# Design review: a minibinder for an archaeal cyclophilin-like domain

The target is a cyclophilin TM1367-like domain-containing protein from Archaea.

Target sequence: MSKLKITFKGLGDVLVEVYSNKEEIVDKIISSIPLELSAKLWGGEVYVELPADLDIVCKGEREYVEIGEVAYAPSFRSICIYFNTTPRTYYSDKIRAEETVEVLGKVIKGIDLLSKVKPGCKVKIEHLKD

Starting binder: MLAVFLDIAEARSEEEAEKIAEKVQKIIDSLGLDFTAVVYQSPRDPNLWTVYAELLAPPSEVRRRKEAGEFEEIMKALRRLLNQ

All structures and outcomes here come from computed predictions, not from measurements of structure or affinity.

## Step 1

F5L, Y40F and F71P together decrease predicted affinity. Binder Leu5 keeps target Thr86 and Pro87 but no longer reaches Gly43, and binder Leu2 loses target Asp93. The other edited positions keep their partners. The smaller side chain at 5 and a proline in the third helix are both plausible causes.

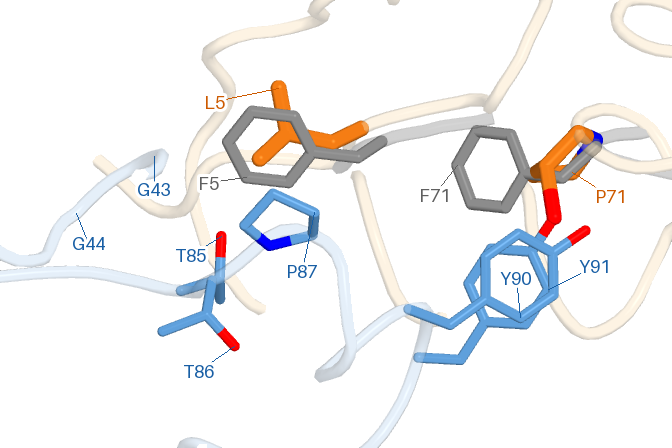
F5L and F71P, with old side chains gray and new ones orange, near target Gly43, Pro87 and Tyr91 in blue. Dashes in these pictures mark polar contacts in a single prediction; the text counts only contacts that most of the models share.

## Step 2

A3E, P43W and R44G are predicted to be severely damaging. Binder Gly44 gives up arginine's packing against target Glu98 and Glu99, along with the Glu99 salt bridge. Binder Trp43 retains proline's partners, but replacing proline and adding glycine may loosen the loop. New hydrogen bonds, including one from binder Glu3 to the target Gly44 backbone, do not compensate.

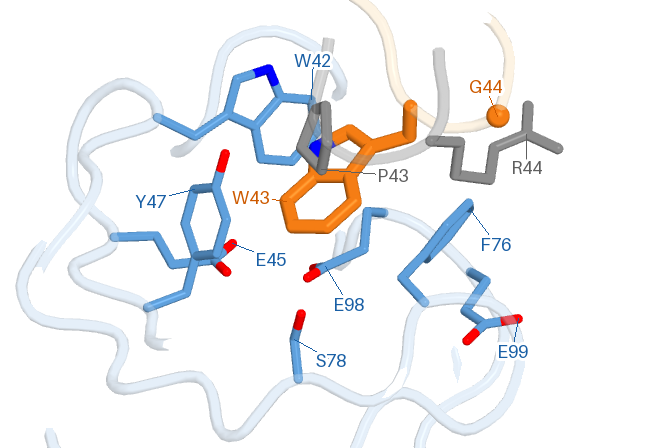
P43W and R44G beside target Trp42, Tyr47, Phe76, Glu98 and Glu99.

## Step 3

The calculation disfavors Y40I with F71D. Binder Tyr40 spans target Leu41, Trp42 and Gly43, whereas isoleucine reaches only Trp42, suggesting that a flat ring fits better. Binder Asp71 still meets target Tyr91, but puts a charge against its ring. A new salt bridge from binder Arg63 to target Asp93 is not enough.

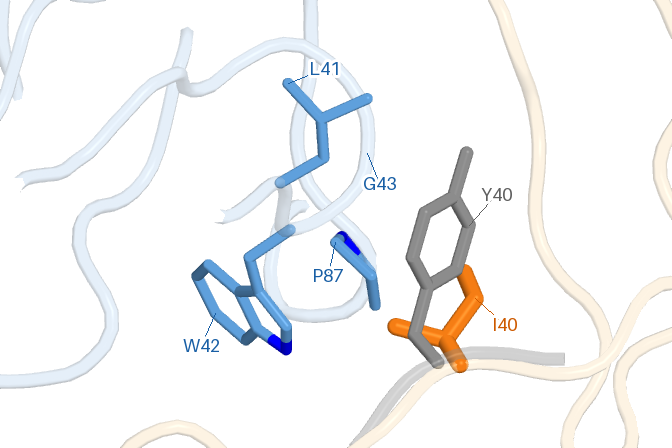
Y40I against target Leu41, Trp42 and Gly43.

## Step 4

A3P, F35Y and L81K are predicted to be tolerated, without a gain, and are not kept. Binder Pro3, which has no amide hydrogen, exchanges the backbone hydrogen bond to target Asn84 for packing and preserves the bond to Thr85. Binder positions 35 and 81 make no lasting target contact.

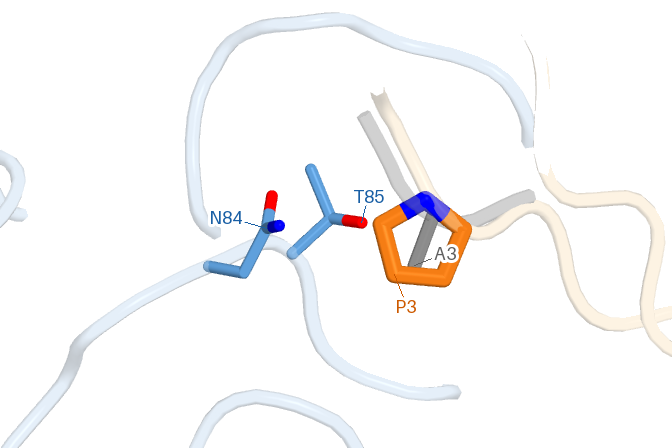
A3P next to target Asn84 and Thr85.

## Step 5

R44Y and V62F are expected to hurt. Binder Tyr44 lies against target Trp42, Phe76 and Glu98 but forfeits the Glu99 salt bridge. Binder Pro43 loses target Tyr47 and Phe76, perhaps crowded by the new ring. Added packing of binder Phe62 along target Tyr91 to Asp93 does not rescue the pair.

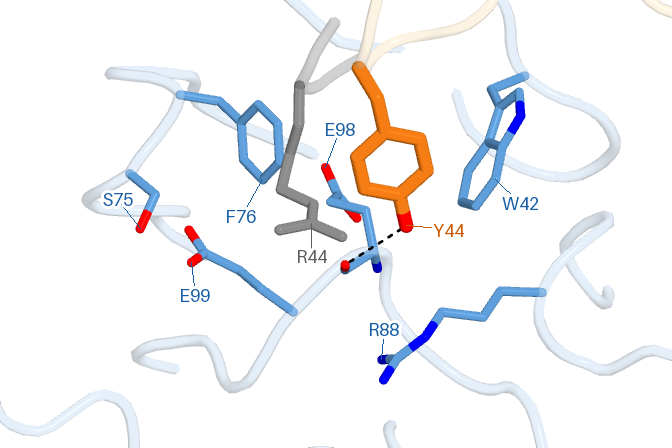
R44Y among target Trp42, Phe76, Glu98 and Glu99.

## Step 6

With M1N, F5Q and R63H, predicted affinity decreases. Binder Gln5 retains only target Pro87, losing Gly43 and Thr86, so a polar side chain seems a poor substitute for the ring. Binder Asn1 keeps its backbone bond. Target Asp93 gains a hydrogen bond from binder His63 but loses binder Leu2.

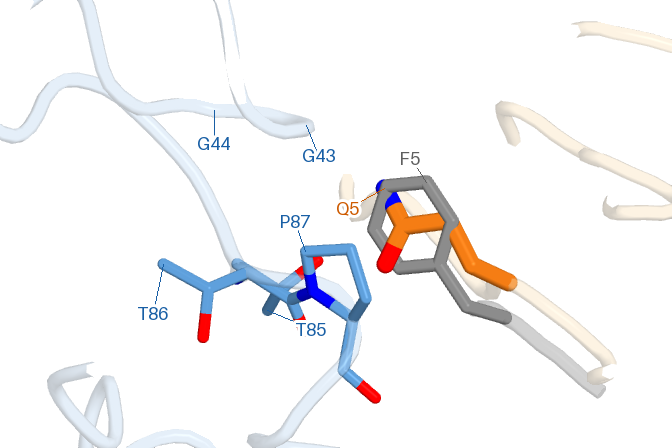
F5Q near target Gly43, Thr86 and Pro87.

## Step 7

M1I and Y52P are predicted to impair binding greatly. Binder Ile1 still bonds to target Asn84 through its backbone, while binder Pro52 loses tyrosine's contact with target Pro87. Proline probably distorts the third strand, which would explain why binder Phe5 and Tyr40 also change contacts.

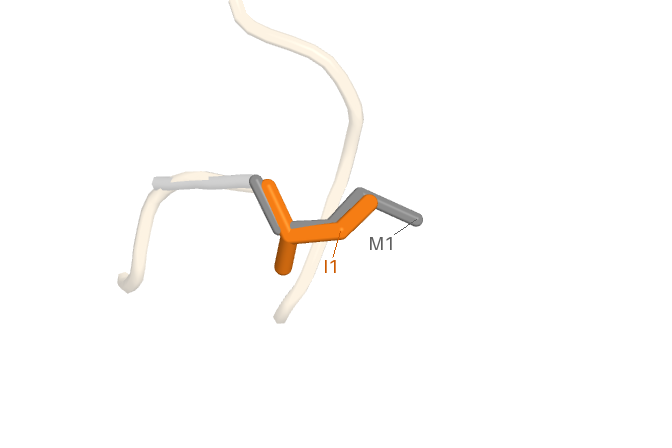
M1I, with no target residue near enough to draw.

## Step 8

L2R, Y40P and S42I are strongly disfavored by the calculation. No reliable binding pose emerges, so contacts cannot explain the result. Proline in the second strand, replacing the ring that covered target Leu41 to Gly43, is one suspect.

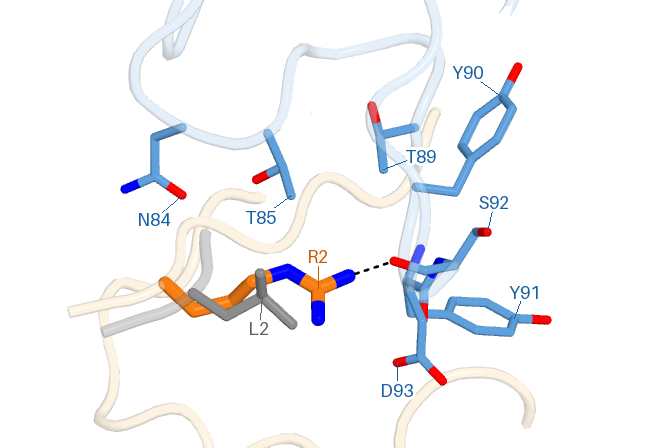
L2R near target Asn84, Tyr91 and Asp93.

## Step 9

A3G, Y40F and R63K leave predicted affinity about the same and are not adopted. Binder Gly3 keeps the backbone bonds to target Asn84 and Thr85. Binder Phe40 covers the same residues as tyrosine, suggesting that the hydroxyl is dispensable. Binder Lys63 loses only a marginal contact with target Asp93.

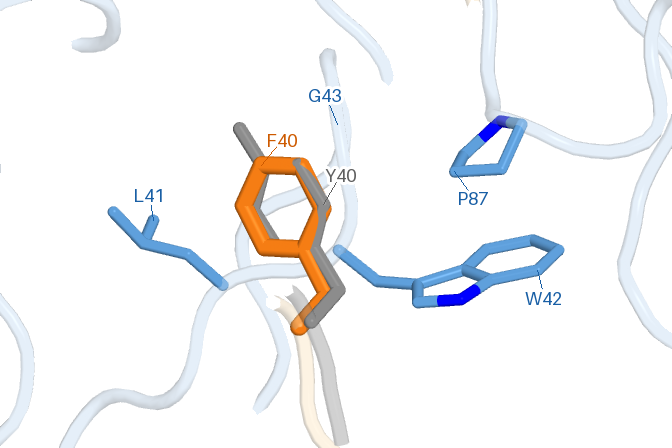
Y40F beside target Leu41, Trp42 and Gly43.

## Step 10

L6N, D7Y and V62K are predicted to be damaging. None of the new side chains holds on to the target. Target Tyr91 loses packing from binder positions 6, 66 and 71, gaining binder Arg64 instead. The polar replacements probably disrupt the nonpolar cradle around this ring.

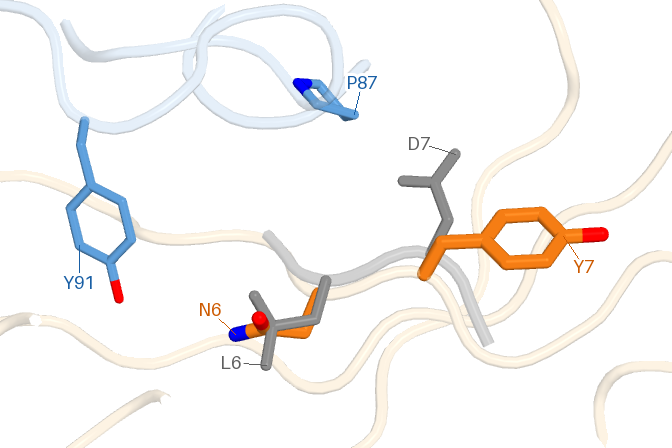
L6N and D7Y with target Pro87 and Tyr91.

## Step 11

Y40F, R44L and M75R increase predicted affinity, and all three enter the working design. Binder Leu44 trades the salt bridge for packing against target Phe76 and Glu99, placing a nonpolar side chain beside an aromatic ring. Binder Phe40 keeps its partners and Arg75 has no stable target contact, so R44L is the likeliest contributor, though it is not tested alone.

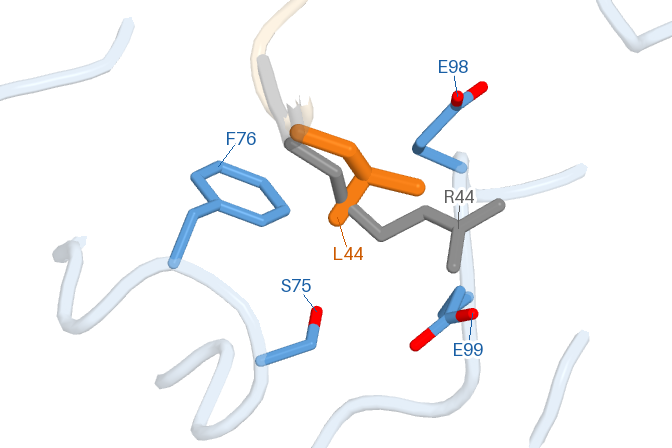
R44L among target Ser75, Phe76, Glu98 and Glu99.

## Step 12

F5N, F40Y and S42I are expected to hurt badly. Binder Asn5 loses target Gly43 and Thr86, as glutamine does in step 6. Binder Tyr40 keeps the same contacts, and Ile42 only grazes target Trp42. Losing the ring at 5 is a likely cause, although S42I could also disturb its loop.

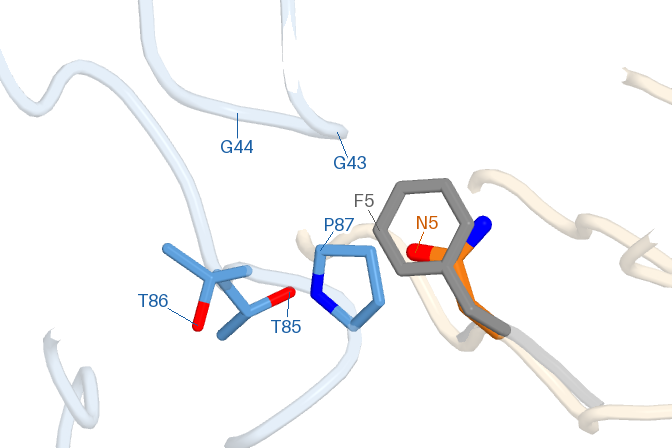
F5N near target Gly43, Thr86 and Pro87.

## Step 13

K66I and E72L make little difference to predicted affinity, and the working design stands. Both new side chains rest against target Tyr91. The hydrogen bond from binder Glu72 disappears, suggesting that nonpolar packing can suffice here.

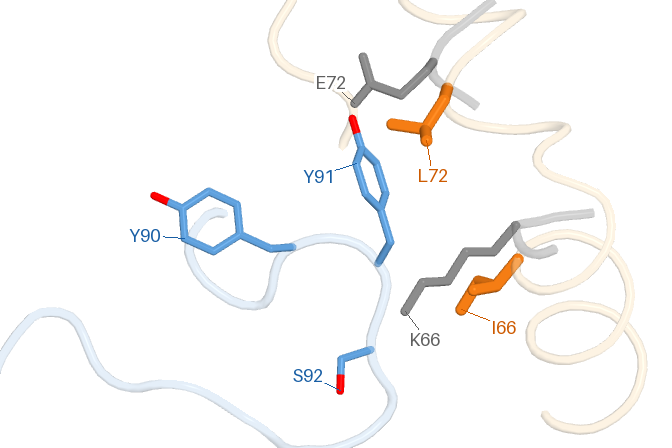
K66I and E72L beside target Tyr90, Tyr91 and Ser92.

## Step 14

With Q41Y, S42K and F71L, predicted affinity decreases sharply. The variant cannot be placed with confidence, leaving the cause open. In the working design, binder Gln41 only brushes the target around Trp42 and binder Ser42 makes no steady contact, so larger residues may lack room or reshape the loop.

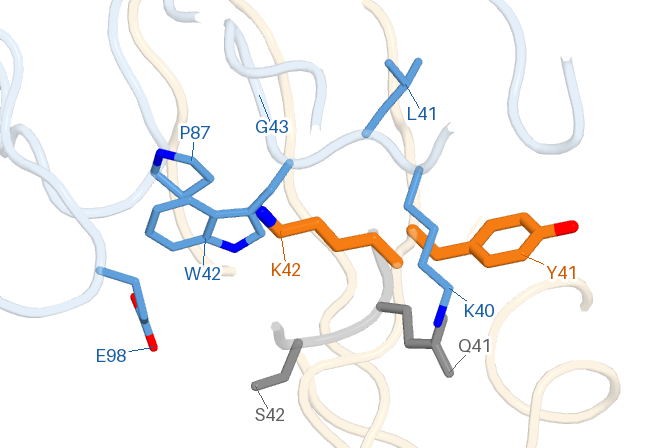
Q41Y and S42K, laid onto the earlier design's pose, near target Lys40, Trp42 and Glu98.

## Step 15

A3V, L6M and L44I are predicted to impair binding. The contacts do not explain this: the edited positions keep their partners, while binder Val3 adds packing with target Asn84 and binder Ile44 with target Glu98. Side-chain shape may matter even among similar nonpolar residues.

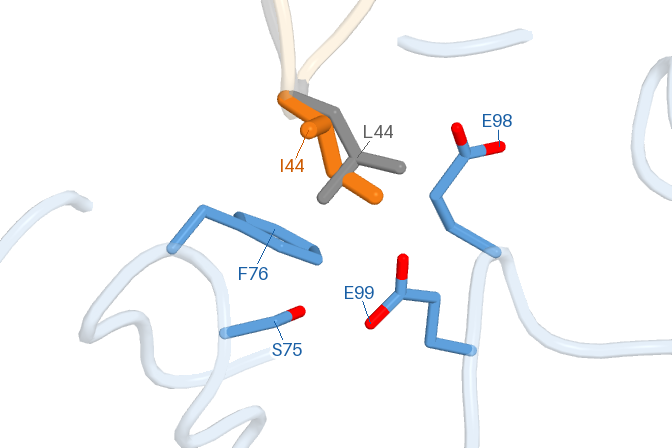
L44I beside target Phe76, Glu98 and Glu99.

## Step 16

A3L and P46K are predicted to be advantageous, and both join the working design. Binder Leu3 keeps its backbone bonds and adds packing against target Asn84. Binder Lys46, where proline had no stable contact, forms a salt bridge with target Glu49 despite the nearby positive charge of target Lys40. Other residues at 3 also reach Asn84 in variants that do not gain, which hints at the salt bridge, but neither edit is isolated.

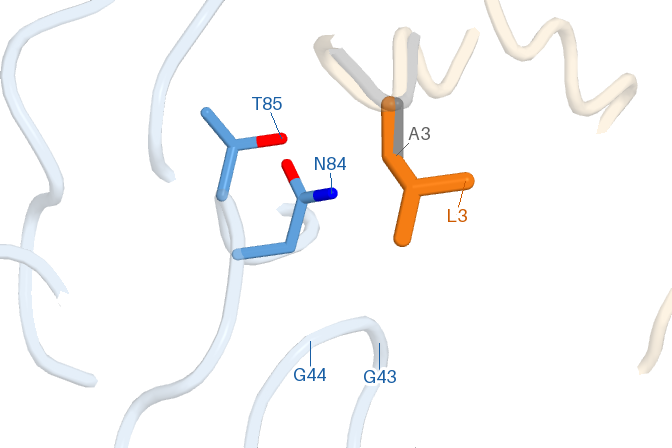
A3L next to target Asn84 and Thr85.

## Step 17

M1E, F40Y and K66A are neutral in the calculation and are not carried forward. Binder Glu1 preserves the backbone bond to target Asn84, and binder Tyr40 packs as phenylalanine does. Binder Ala66 still touches target Tyr91, joined by binder Val62, which may make up for the shorter side chain.

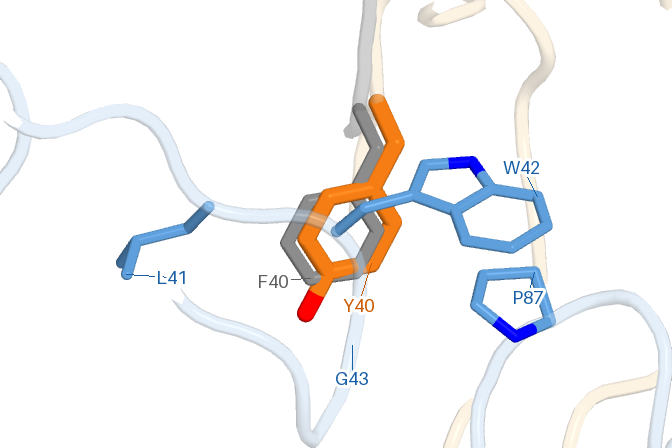
F40Y against target Leu41, Trp42 and Gly43.

## The final design

The best design comes from step 16 and carries A3L, Y40F, R44L, P46K and M75R. Its predicted binding is far better than that of the start, and its interface is modelled with confidence.

Final binder: MLLVFLDIAEARSEEEAEKIAEKVQKIIDSLGLDFTAVVFQSPLDKNLWTVYAELLAPPSEVRRRKEAGEFEEIRKALRRLLNQ

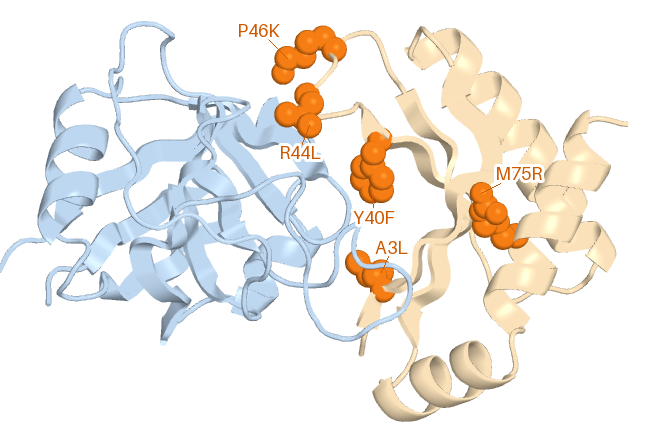
The final complex, with the target pale blue, the binder pale orange and side chains that differ from the start as orange spheres.

## What this target wants

The predictions favor a binder whose first strand hydrogen-bonds through its backbone to target Asn84 and Thr85, leaving latitude in the side chains at 1 and 3. They favor phenylalanine at binder position 5 against target Gly43, Thr86 and Pro87, either phenylalanine or tyrosine at 40 across target Leu41 to Gly43, and retaining binder Tyr52 beside target Pro87.

Target Tyr91 appears to want nonpolar surroundings from binder Val4, Leu6 and Phe71, with more freedom at 66 and 72. In the binder loop, the favored combination is Pro43 against target Trp42 and Tyr47, leucine at 44 against target Phe76, and lysine at 46 reaching target Glu49.

Because the edits come in groups, these preferences are inferences. On that basis, the predictions argue against polar residues at binder positions 5 and 6, proline at 40, 52 or 71, bulky replacements for Ser42, and glycine or tyrosine at 44.